# Side-chain swaps in a minibinder for CsoR

The surface this binder covers on CsoR, a copper-sensing transcriptional repressor, is mostly helical. It has a hydrophobic middle, with lysines and arginines toward one side and acidic residues toward the other. The binder, a 94-residue miniprotein, lies across it using its second and third helices.

Target sequence: MNETATSETTDDREAELIAQQRKIVNRLRRAQGQLAAVVNAVESGAECRDVVIQLAAVSKALDRAGYAIVASAMRTCIADPEDESMTPDELEKLFLTLA

Starting binder: SNYLIKILDAMLEYQKEKISKAEKLLKEKPTQERADLVDEMKTLRDDFIYLKNKVKKGEGNINDLKFLKLTVMLFRTVAKDFFEDAAEAIKASQ

This is the structural model for those sequences.
Amino acid sequence: MNETATSETTDDREAELIAQQRKIVNRLRRAQGQLAAVVNAVESGAECRDVVIQLAAVSKALDRAGYAIVASAMRTCIADPEDESMTPDELEKLFLTLA
Amino acid sequence: SNYLIKILDAMLEYQKEKISKAEKLLKEKPTQERADLVDEMKTLRDDFIYLKNKVKKGEGNINDLKFLKLTVMLFRTVAKDFFEDAAEAIKASQ
Repeated sequence: MNETATSETTDDREAELIAQQRKIVNRLRRAQGQLAAVVNAVESGAECRDVVIQLAAVSKALDRAGYAIVASAMRTCIADPEDESMTPDELEKLFLTLA
Repeated sequence: SNYLIKILDAMLEYQKEKISKAEKLLKEKPTQERADLVDEMKTLRDDFIYLKNKVKKGEGNINDLKFLKLTVMLFRTVAKDFFEDAAEAIKASQ
């Protein structure tokens, strides 16, 4: 038998939460690196077109991170219905803030 | 009841169709950005399946219905992001 119900279920849930957090952090770190490149481009006198294209990519990366954050929070609420720290209505408001 | 379940089943088929199309585009041009978005669509589909099955069993509450709505809103946003990027990549290659 490859699992005991309580211990392995707790470990699997922790692994899923860590994986979700890691995905969010990776998206934010990508956006951070892209923003640093935009700053360097402006400082070195890059053409406006190139700077705006790079900045648009940063904005998109931040949007993707934001949706992932909301999705992760929703998933946590679905998995633990007794945790009322975030309601569906609050999560919808957060989503609409990003949209 | 039966009408709600039929609507939820139709929404699931929409999600499956979009994921299948996105997977084909990911195979054609494997990027981390595409892989991340496809993974998010699949995770949102799985969230939707869990909630739908809970409602189908008669175990769903009003919050579960609100989460179903939010899951669809998030899915549409992620899918729109994916396909707009794919369309731009095609235009740039022409």

Every structure and binding verdict here comes from computation, with no experiment behind it. Each variant is built on the best design so far, called the template, and compared with it.

1. The first variant is K66I+L70A, on helix 3. Binder Lys66 rests on target Pro88 and forms a salt bridge with Asp89, while binder Leu70 sits against target Met74, Leu91 and Phe95. Introducing the pair sharply decreases predicted affinity, so the starting design remains the template. The variant cannot be placed reliably on the target, leaving no new contacts to read. Removing both a charge pair and hydrophobic bulk plausibly costs too much, though each swap's share is unknown.

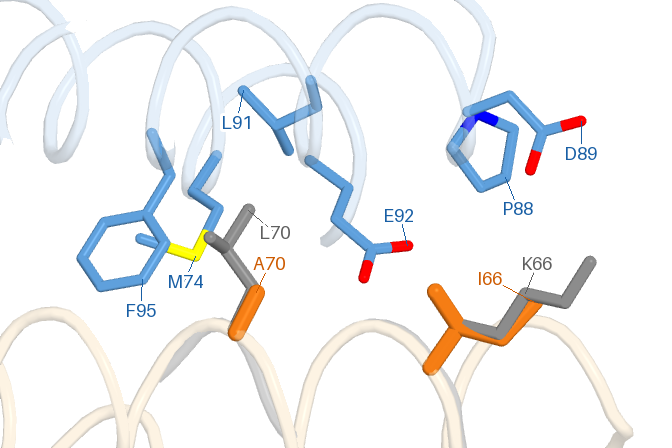
K66I+L70A near target Met74, Pro88, Asp89, Leu91 and Phe95, with old side chains in gray, new ones in orange and target residues in blue. Each close-up shows one of several predicted models, with close polar atoms joined by dashes; the discussion ignores those that don't recur across predictions.

2. Q32M+D47E changes helix 2, where binder Gln32 grazes target Arg30 and binder Asp47 forms a salt bridge with target Arg75. The pair weakens predicted binding and is dropped. Met32 finds no lasting partner, while Glu47 keeps the bridge and reaches target Ile78. Bridges from binder Asp36 to target Arg30 and from binder Glu40 to target Arg75 disappear, but the contacts do not establish a cause.

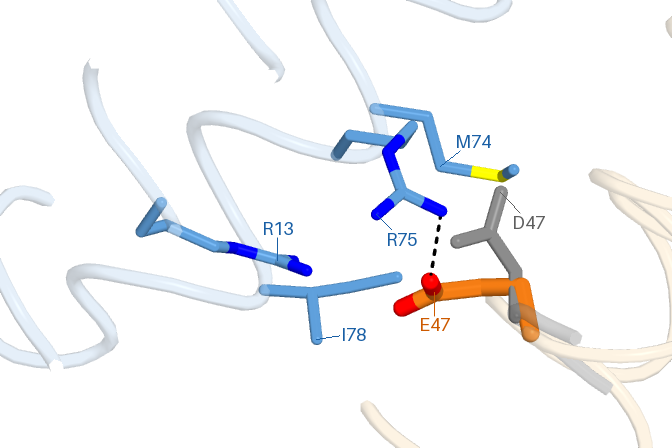
D47E beside target Met74, Arg75 and Ile78.

3. N63R+L74I alters helix 3. Binder Asn63 touches target Pro88, and binder Leu74 lies among target Tyr67, Val70, Ala71, Met74 and Phe95. So here's the deal with this variant: it is predicted to bind better, and it becomes the template. Arg63 hydrogen-bonds to the target backbone at Cys77 and Asp83 and leans on Pro81 and Pro88. Ile74 keeps only target Ala71, Met74 and Phe95. The longer reach of arginine toward the target's loop may help, but either swap could be responsible.

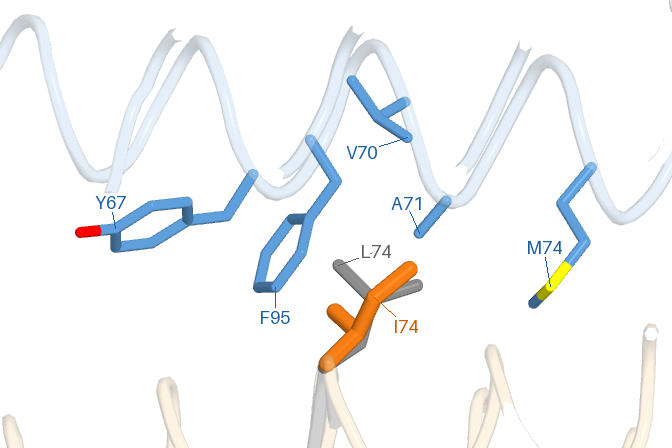
L74I among target Tyr67, Val70, Ala71, Met74 and Phe95.

4. L70I reshapes the helix 3 leucine that now contacts target Met74, Leu91 and Glu92. The variant shows essentially unchanged predicted binding, so the template keeps leucine. Ile70 holds on to target Met74 and Glu92 and trades Leu91 for Pro88. A hydrophobic side chain of the same size apparently fills this space about equally well.

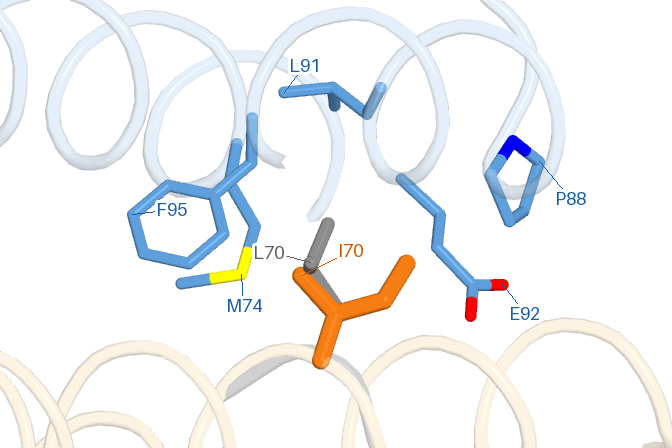
L70I with target Met74, Pro88, Leu91 and Glu92.

5. Next is D36Y+L44V, on helix 2. Binder Asp36 pairs with target Arg27 and Arg30, and binder Leu44 only brushes target Ala71 and Met74. Introducing these swaps decreases computed affinity, and neither is kept. Tyr36 lies against target Arg27 without either salt bridge, and Val44 just skims target Ala71. A bulky ring at 36 or reduced packing at 44 could account for the loss.

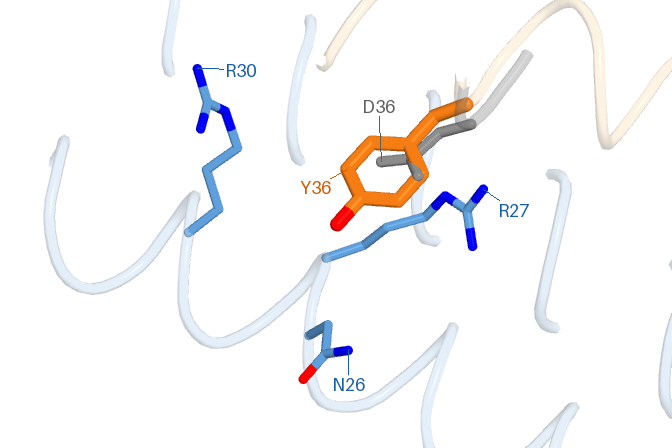
D36Y next to target Asn26, Arg27 and Arg30.

6. R63A+L70V replaces two helix 3 residues: Arg63, which meets target Cys77, Pro81, Asp83 and Pro88, and Leu70, which meets target Met74, Leu91 and Glu92. The combination greatly weakens modelled binding, and the template stands. Ala63 hardly reaches target Pro88 and loses the backbone hydrogen bonds, while Val70 loses target Leu91. Shortening both side chains probably leaves this end of the interface underfilled.

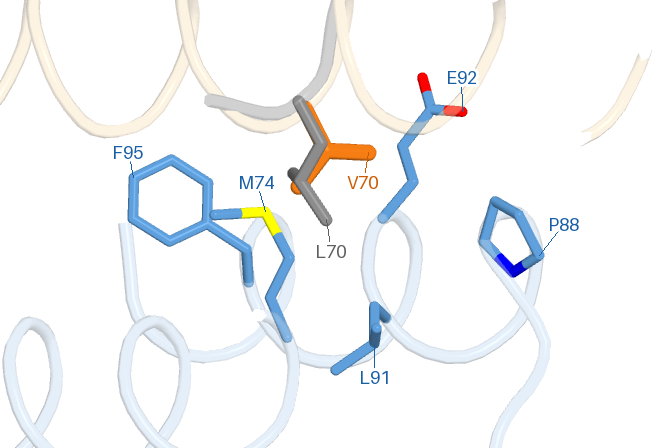
L70V with target Met74, Leu91 and Glu92.

7. E40L swaps a helix 2 glutamate that forms a salt bridge with target Arg27 and touches Ala68. Here the prediction is better binding, and E40L joins the template. Leu40 gives up the bridge and settles against target Tyr67 and Ala68, while binder Asp47 gains contact with target Ile78. Position 40 seems to face the edge of the hydrophobic patch, where nonpolar packing is worth more than a charge pair.

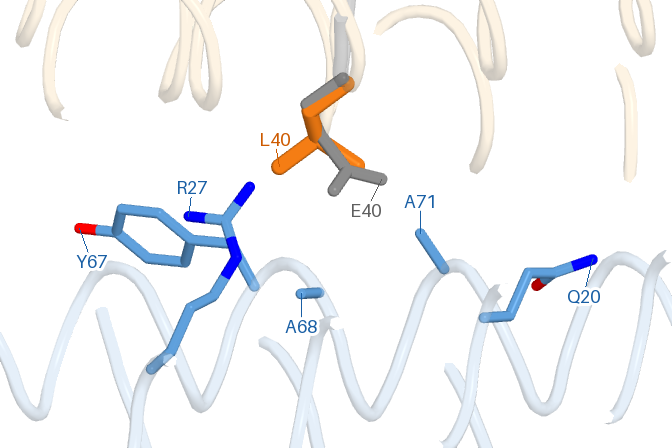
E40L near target Arg27, Tyr67, Ala68 and Ala71.

8. L70F+M73V returns to helix 3, where Leu70 contacts target Met74, Leu91 and Glu92, and binder Met73 lies over target Glu92 and Phe95. The variant shows reduced predicted binding and is set aside. Phe70 adds target Val70 and Phe95 to its neighbors, whereas Val73 retains only Phe95. Touching more residues need not mean a better fit: the ring may crowd the site, or valine may be too short.

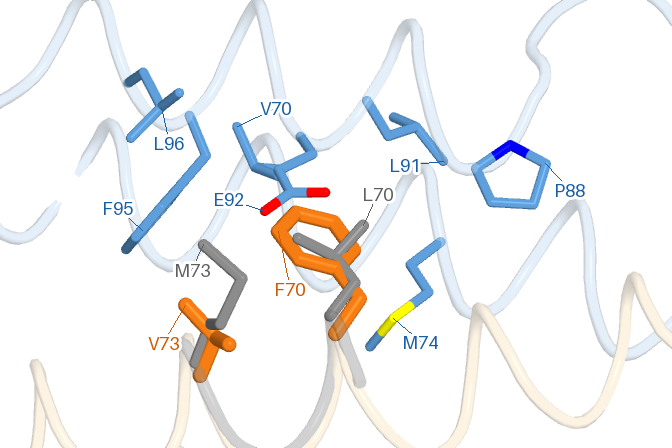
L70F+M73V among target Val70, Met74, Leu91, Glu92 and Phe95.

9. D46S changes a helix 2 aspartate in only glancing contact with target Arg75. Introducing it leaves predicted affinity about the same, and the template is unchanged. Ser46 is just as marginal a neighbor to that arginine, suggesting that the charge here contributes little.

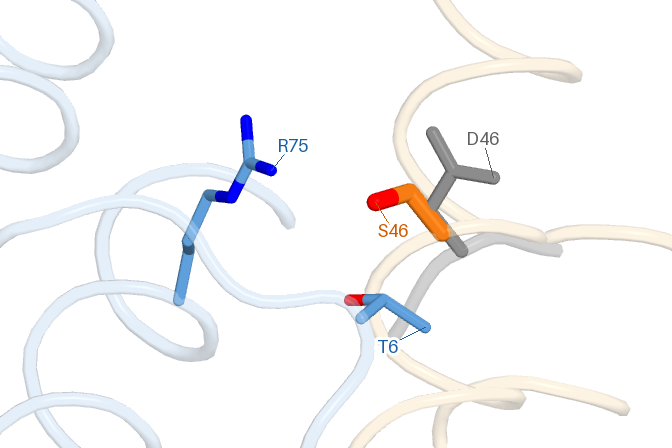
D46S with target Thr6 and Arg75.

10. D36P acts on binder Asp36, which has a backbone hydrogen bond with target Arg27 and a salt bridge with Arg30. The swap leaves computed binding roughly unchanged and is not adopted. Pro36 only grazes target Arg27, and binder Asp39 loses its bridge to target Lys23. These polar contacts appear dispensable, perhaps because water competes for them at the rim of the interface.

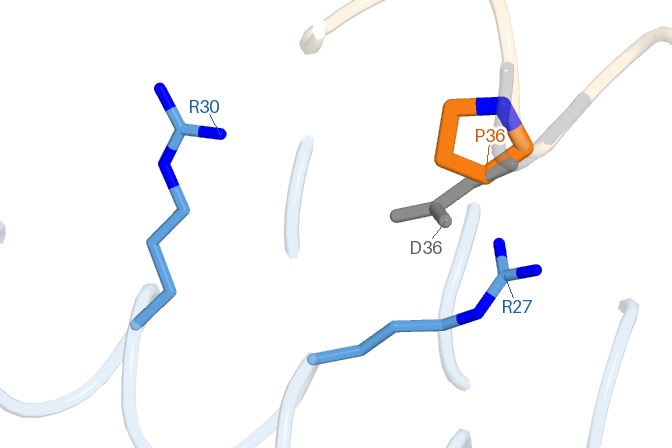
D36P beside target Arg27 and Arg30.

11. M73H+V78W alters helix 3, where Met73 covers target Glu92 and Phe95 and binder Val78 touches target Tyr67. The deal with this variant is that it is predicted to bind far worse, so it is discarded. His73 keeps only target Phe95, and Trp78 contacts target Arg64 and Tyr67. On helix 2, Leu40 loses target Tyr67, and Asp36 loses its packing against target Arg27 and its bridge to Arg30. Tryptophan may wedge that helix away, although the more polar histidine could also hurt.

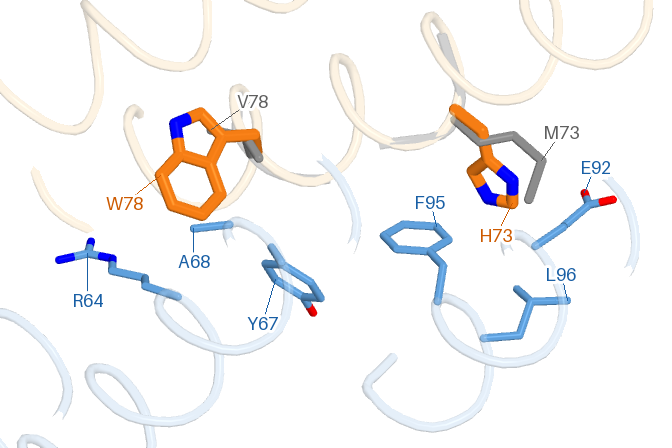
M73H+V78W near target Arg64, Tyr67, Glu92 and Phe95.

12. M11E+T71I combines a swap at helix 1 Met11, which has no persistent target contact, with one at helix 3 Thr71, which touches target Met74. The variant shows improved predicted binding, and both swaps enter the template. Glu11 still has no steady partner, and Ile71 remains on target Met74. Binder Met73 gains target Leu96, while binder Ile74 loses target Met74. Replacing a hydroxyl with hydrocarbon beside a methionine is a plausible benefit, but an indirect effect of M11E cannot be excluded.

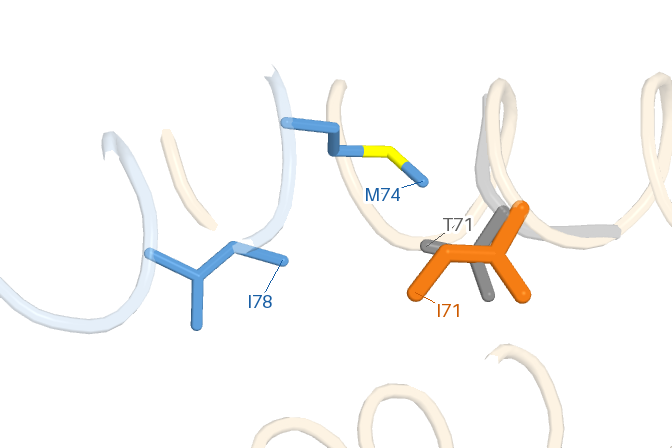
T71I beside target Met74 and Ile78.

13. I74V trims a helix 3 isoleucine that now rests on target Phe95. Introducing it leaves expected affinity about where it was, so isoleucine stays. Val74 touches target Met74 and Phe95. Elsewhere, binder Leu44 gains target Ala71, and binder Arg63 loses its hydrogen bond to target Asp83. The site seems to accept either of these branched hydrophobic residues.

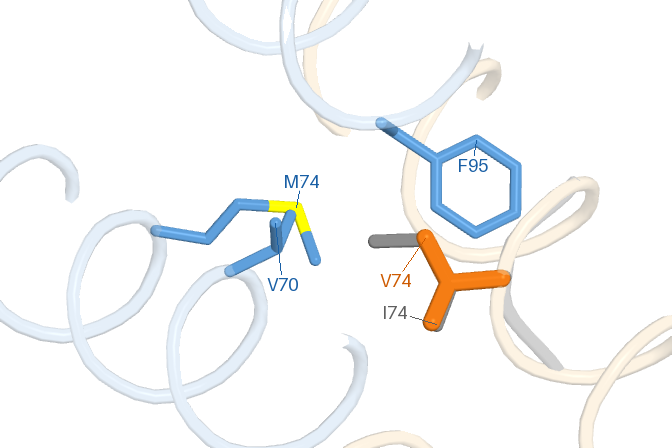
I74V with target Val70, Met74 and Phe95.

14. K69M+I74E changes that same Ile74, next to target Phe95, along with helix 3 Lys69, which forms a salt bridge with target Glu92. The pair severely weakens predicted binding and is not carried forward. Met69 has no stable contact, Glu74 sits against target Tyr67 and Phe95, and binder Met73 loses target Leu96. Burying a carboxylate among aromatic rings is probably costly, and the missing bridge may add to the penalty.

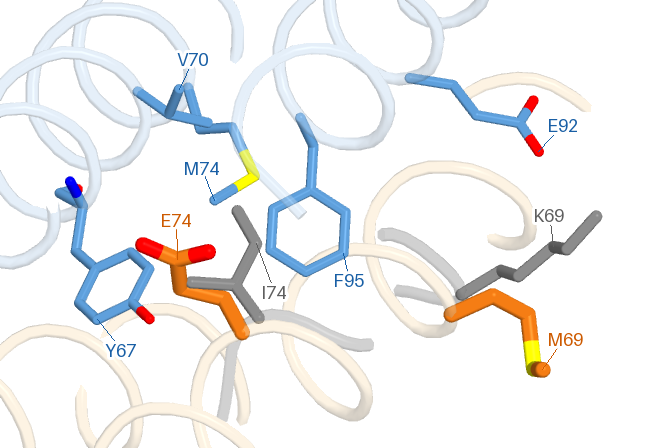
K69M+I74E near target Tyr67, Met74, Glu92 and Phe95.

15. Q32Y+D36A revisits helix 2. Binder Gln32 lies against target Arg30, while binder Asp36 bridges to that arginine and contacts target Arg27. This time the prediction is about the same binding, and the template holds. Tyr32 rests on target Arg30 and hydrogen-bonds to Asn26, and Ala36 keeps the backbone hydrogen bond with target Arg27. Binder Glu33 picks up a bridge to target Arg30. Either the gains offset the losses, or none matters much.

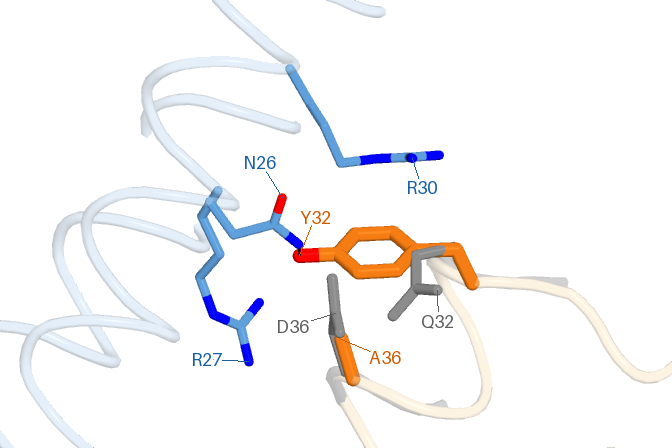
Q32Y+D36A with target Asn26, Arg27 and Arg30.

16. D36A alone replaces the aspartate that contacts target Arg27 and Arg30. The variant shows practically unchanged modelled binding and is not kept. Ala36 retains just the backbone hydrogen bond with target Arg27, and no substitute bridge appears. This suggests that Q32Y had little to compensate for, and that the loss with D36Y+L44V comes from something other than removing the charge.

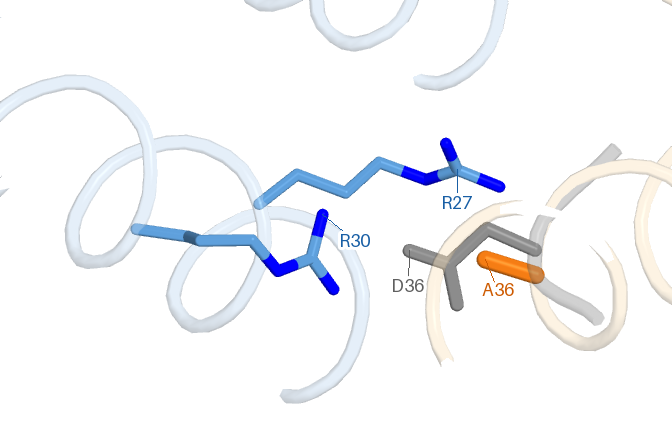
D36A beside target Arg27 and Arg30.

17. E33K+L51F changes opposite ends of helix 2. Binder Glu33 skims target Arg64, and binder Leu51 leans on target Ile78. Introducing the pair decreases predicted affinity, so the template stays. Lys33 puts a positive charge close to target Arg64, while Phe51 remains on target Ile78. Binder Phe67 loses that isoleucine, and binder Arg63 loses its hydrogen bonds to the target backbone. Charge repulsion and crowding by the new ring are both plausible causes.

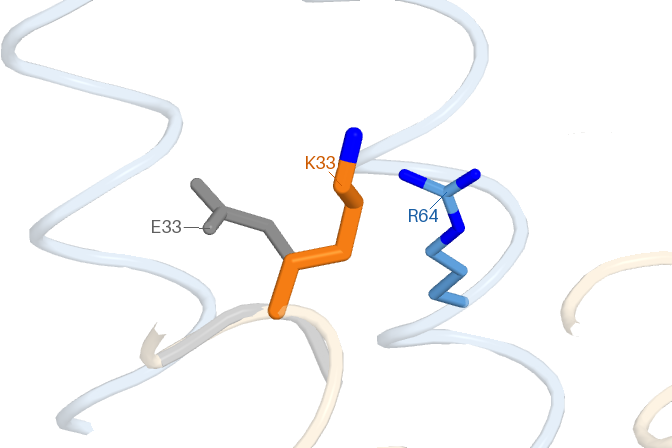
E33K next to target Arg64.

18. R63K replaces the helix 3 arginine that hydrogen-bonds to the backbone of target Cys77 and Asp83 and touches Pro81 and Pro88. The swap leaves predicted binding about the same, and arginine is retained. Lys63 contacts only target Pro88, so the hydrogen bonds appear optional. Length or positive charge may be what counts here, though the contacts do not settle it.

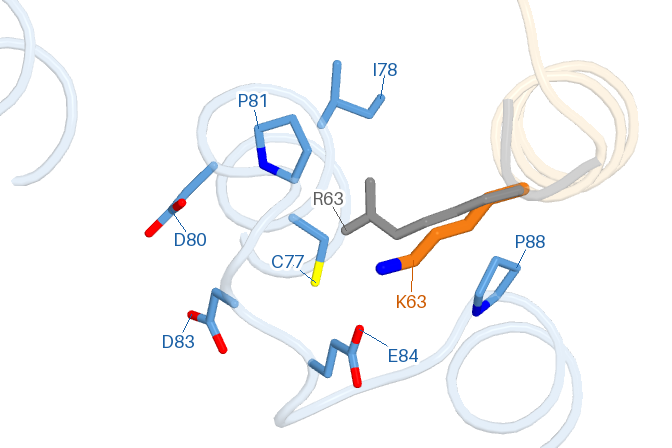
R63K near target Cys77, Pro81, Asp83 and Pro88.

The best design overall is variant 12, which carries M11E+E40L+N63R+T71I+L74I and is predicted to bind far better than the start, with a confidently modelled interface.

Final binder: SNYLIKILDAELEYQKEKISKAEKLLKEKPTQERADLVDLMKTLRDDFIYLKNKVKKGEGNIRDLKFLKLIVMIFRTVAKDFFEDAAEAIKASQ

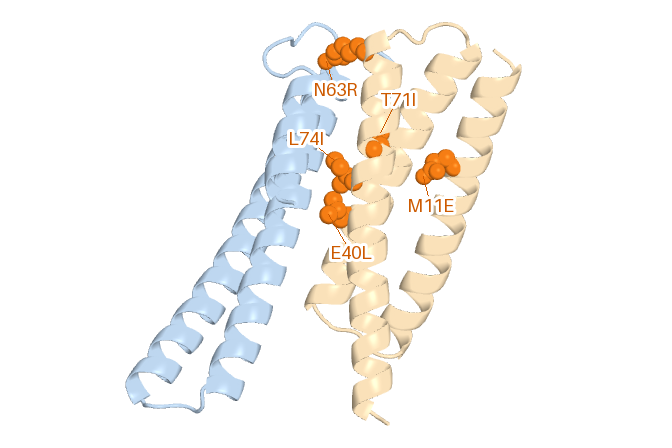
The whole final complex, with the target in pale blue, the binder in pale orange and side chains that differ from the start as orange spheres.

What the predictions favor against CsoR is well-fitted hydrophobic cover for target Tyr67, Met74, Ile78, Leu91 and Phe95. The binder supplies it with Leu40, Tyr50 and Leu51 on helix 2, and Phe67, Leu70, Ile71, Met73, Ile74, Thr77 and Val78 on helix 3. The clearest preference is for leucine over glutamate at 40. Leucine or isoleucine suits 70, and isoleucine or valine suits 74. Support for Ile71 and Met73 comes only from paired swaps, and positions 50, 67 and 77 are never varied.

Around that core, the favored designs have arginine or lysine at binder position 63, near the target's loop. Binder Lys66 and Lys69 face target Asp89 and Glu92, while binder Asp47, Asp81 and Asp85 face target Arg75, Arg64 and Lys60, though none of these bridges is tested alone. The binder's charges at 36 and 46 appear optional.

The warnings all come from paired swaps, so they are less certain. The predictions disfavor variants that shrink binder position 70 to alanine or valine, replace Met73 with valine or histidine, bury an acid at 74, or put a positive charge beside target Arg64. They also disfavor those with large rings at binder positions 51, 70 or 78, where medium-sized aliphatic side chains are the safer choice.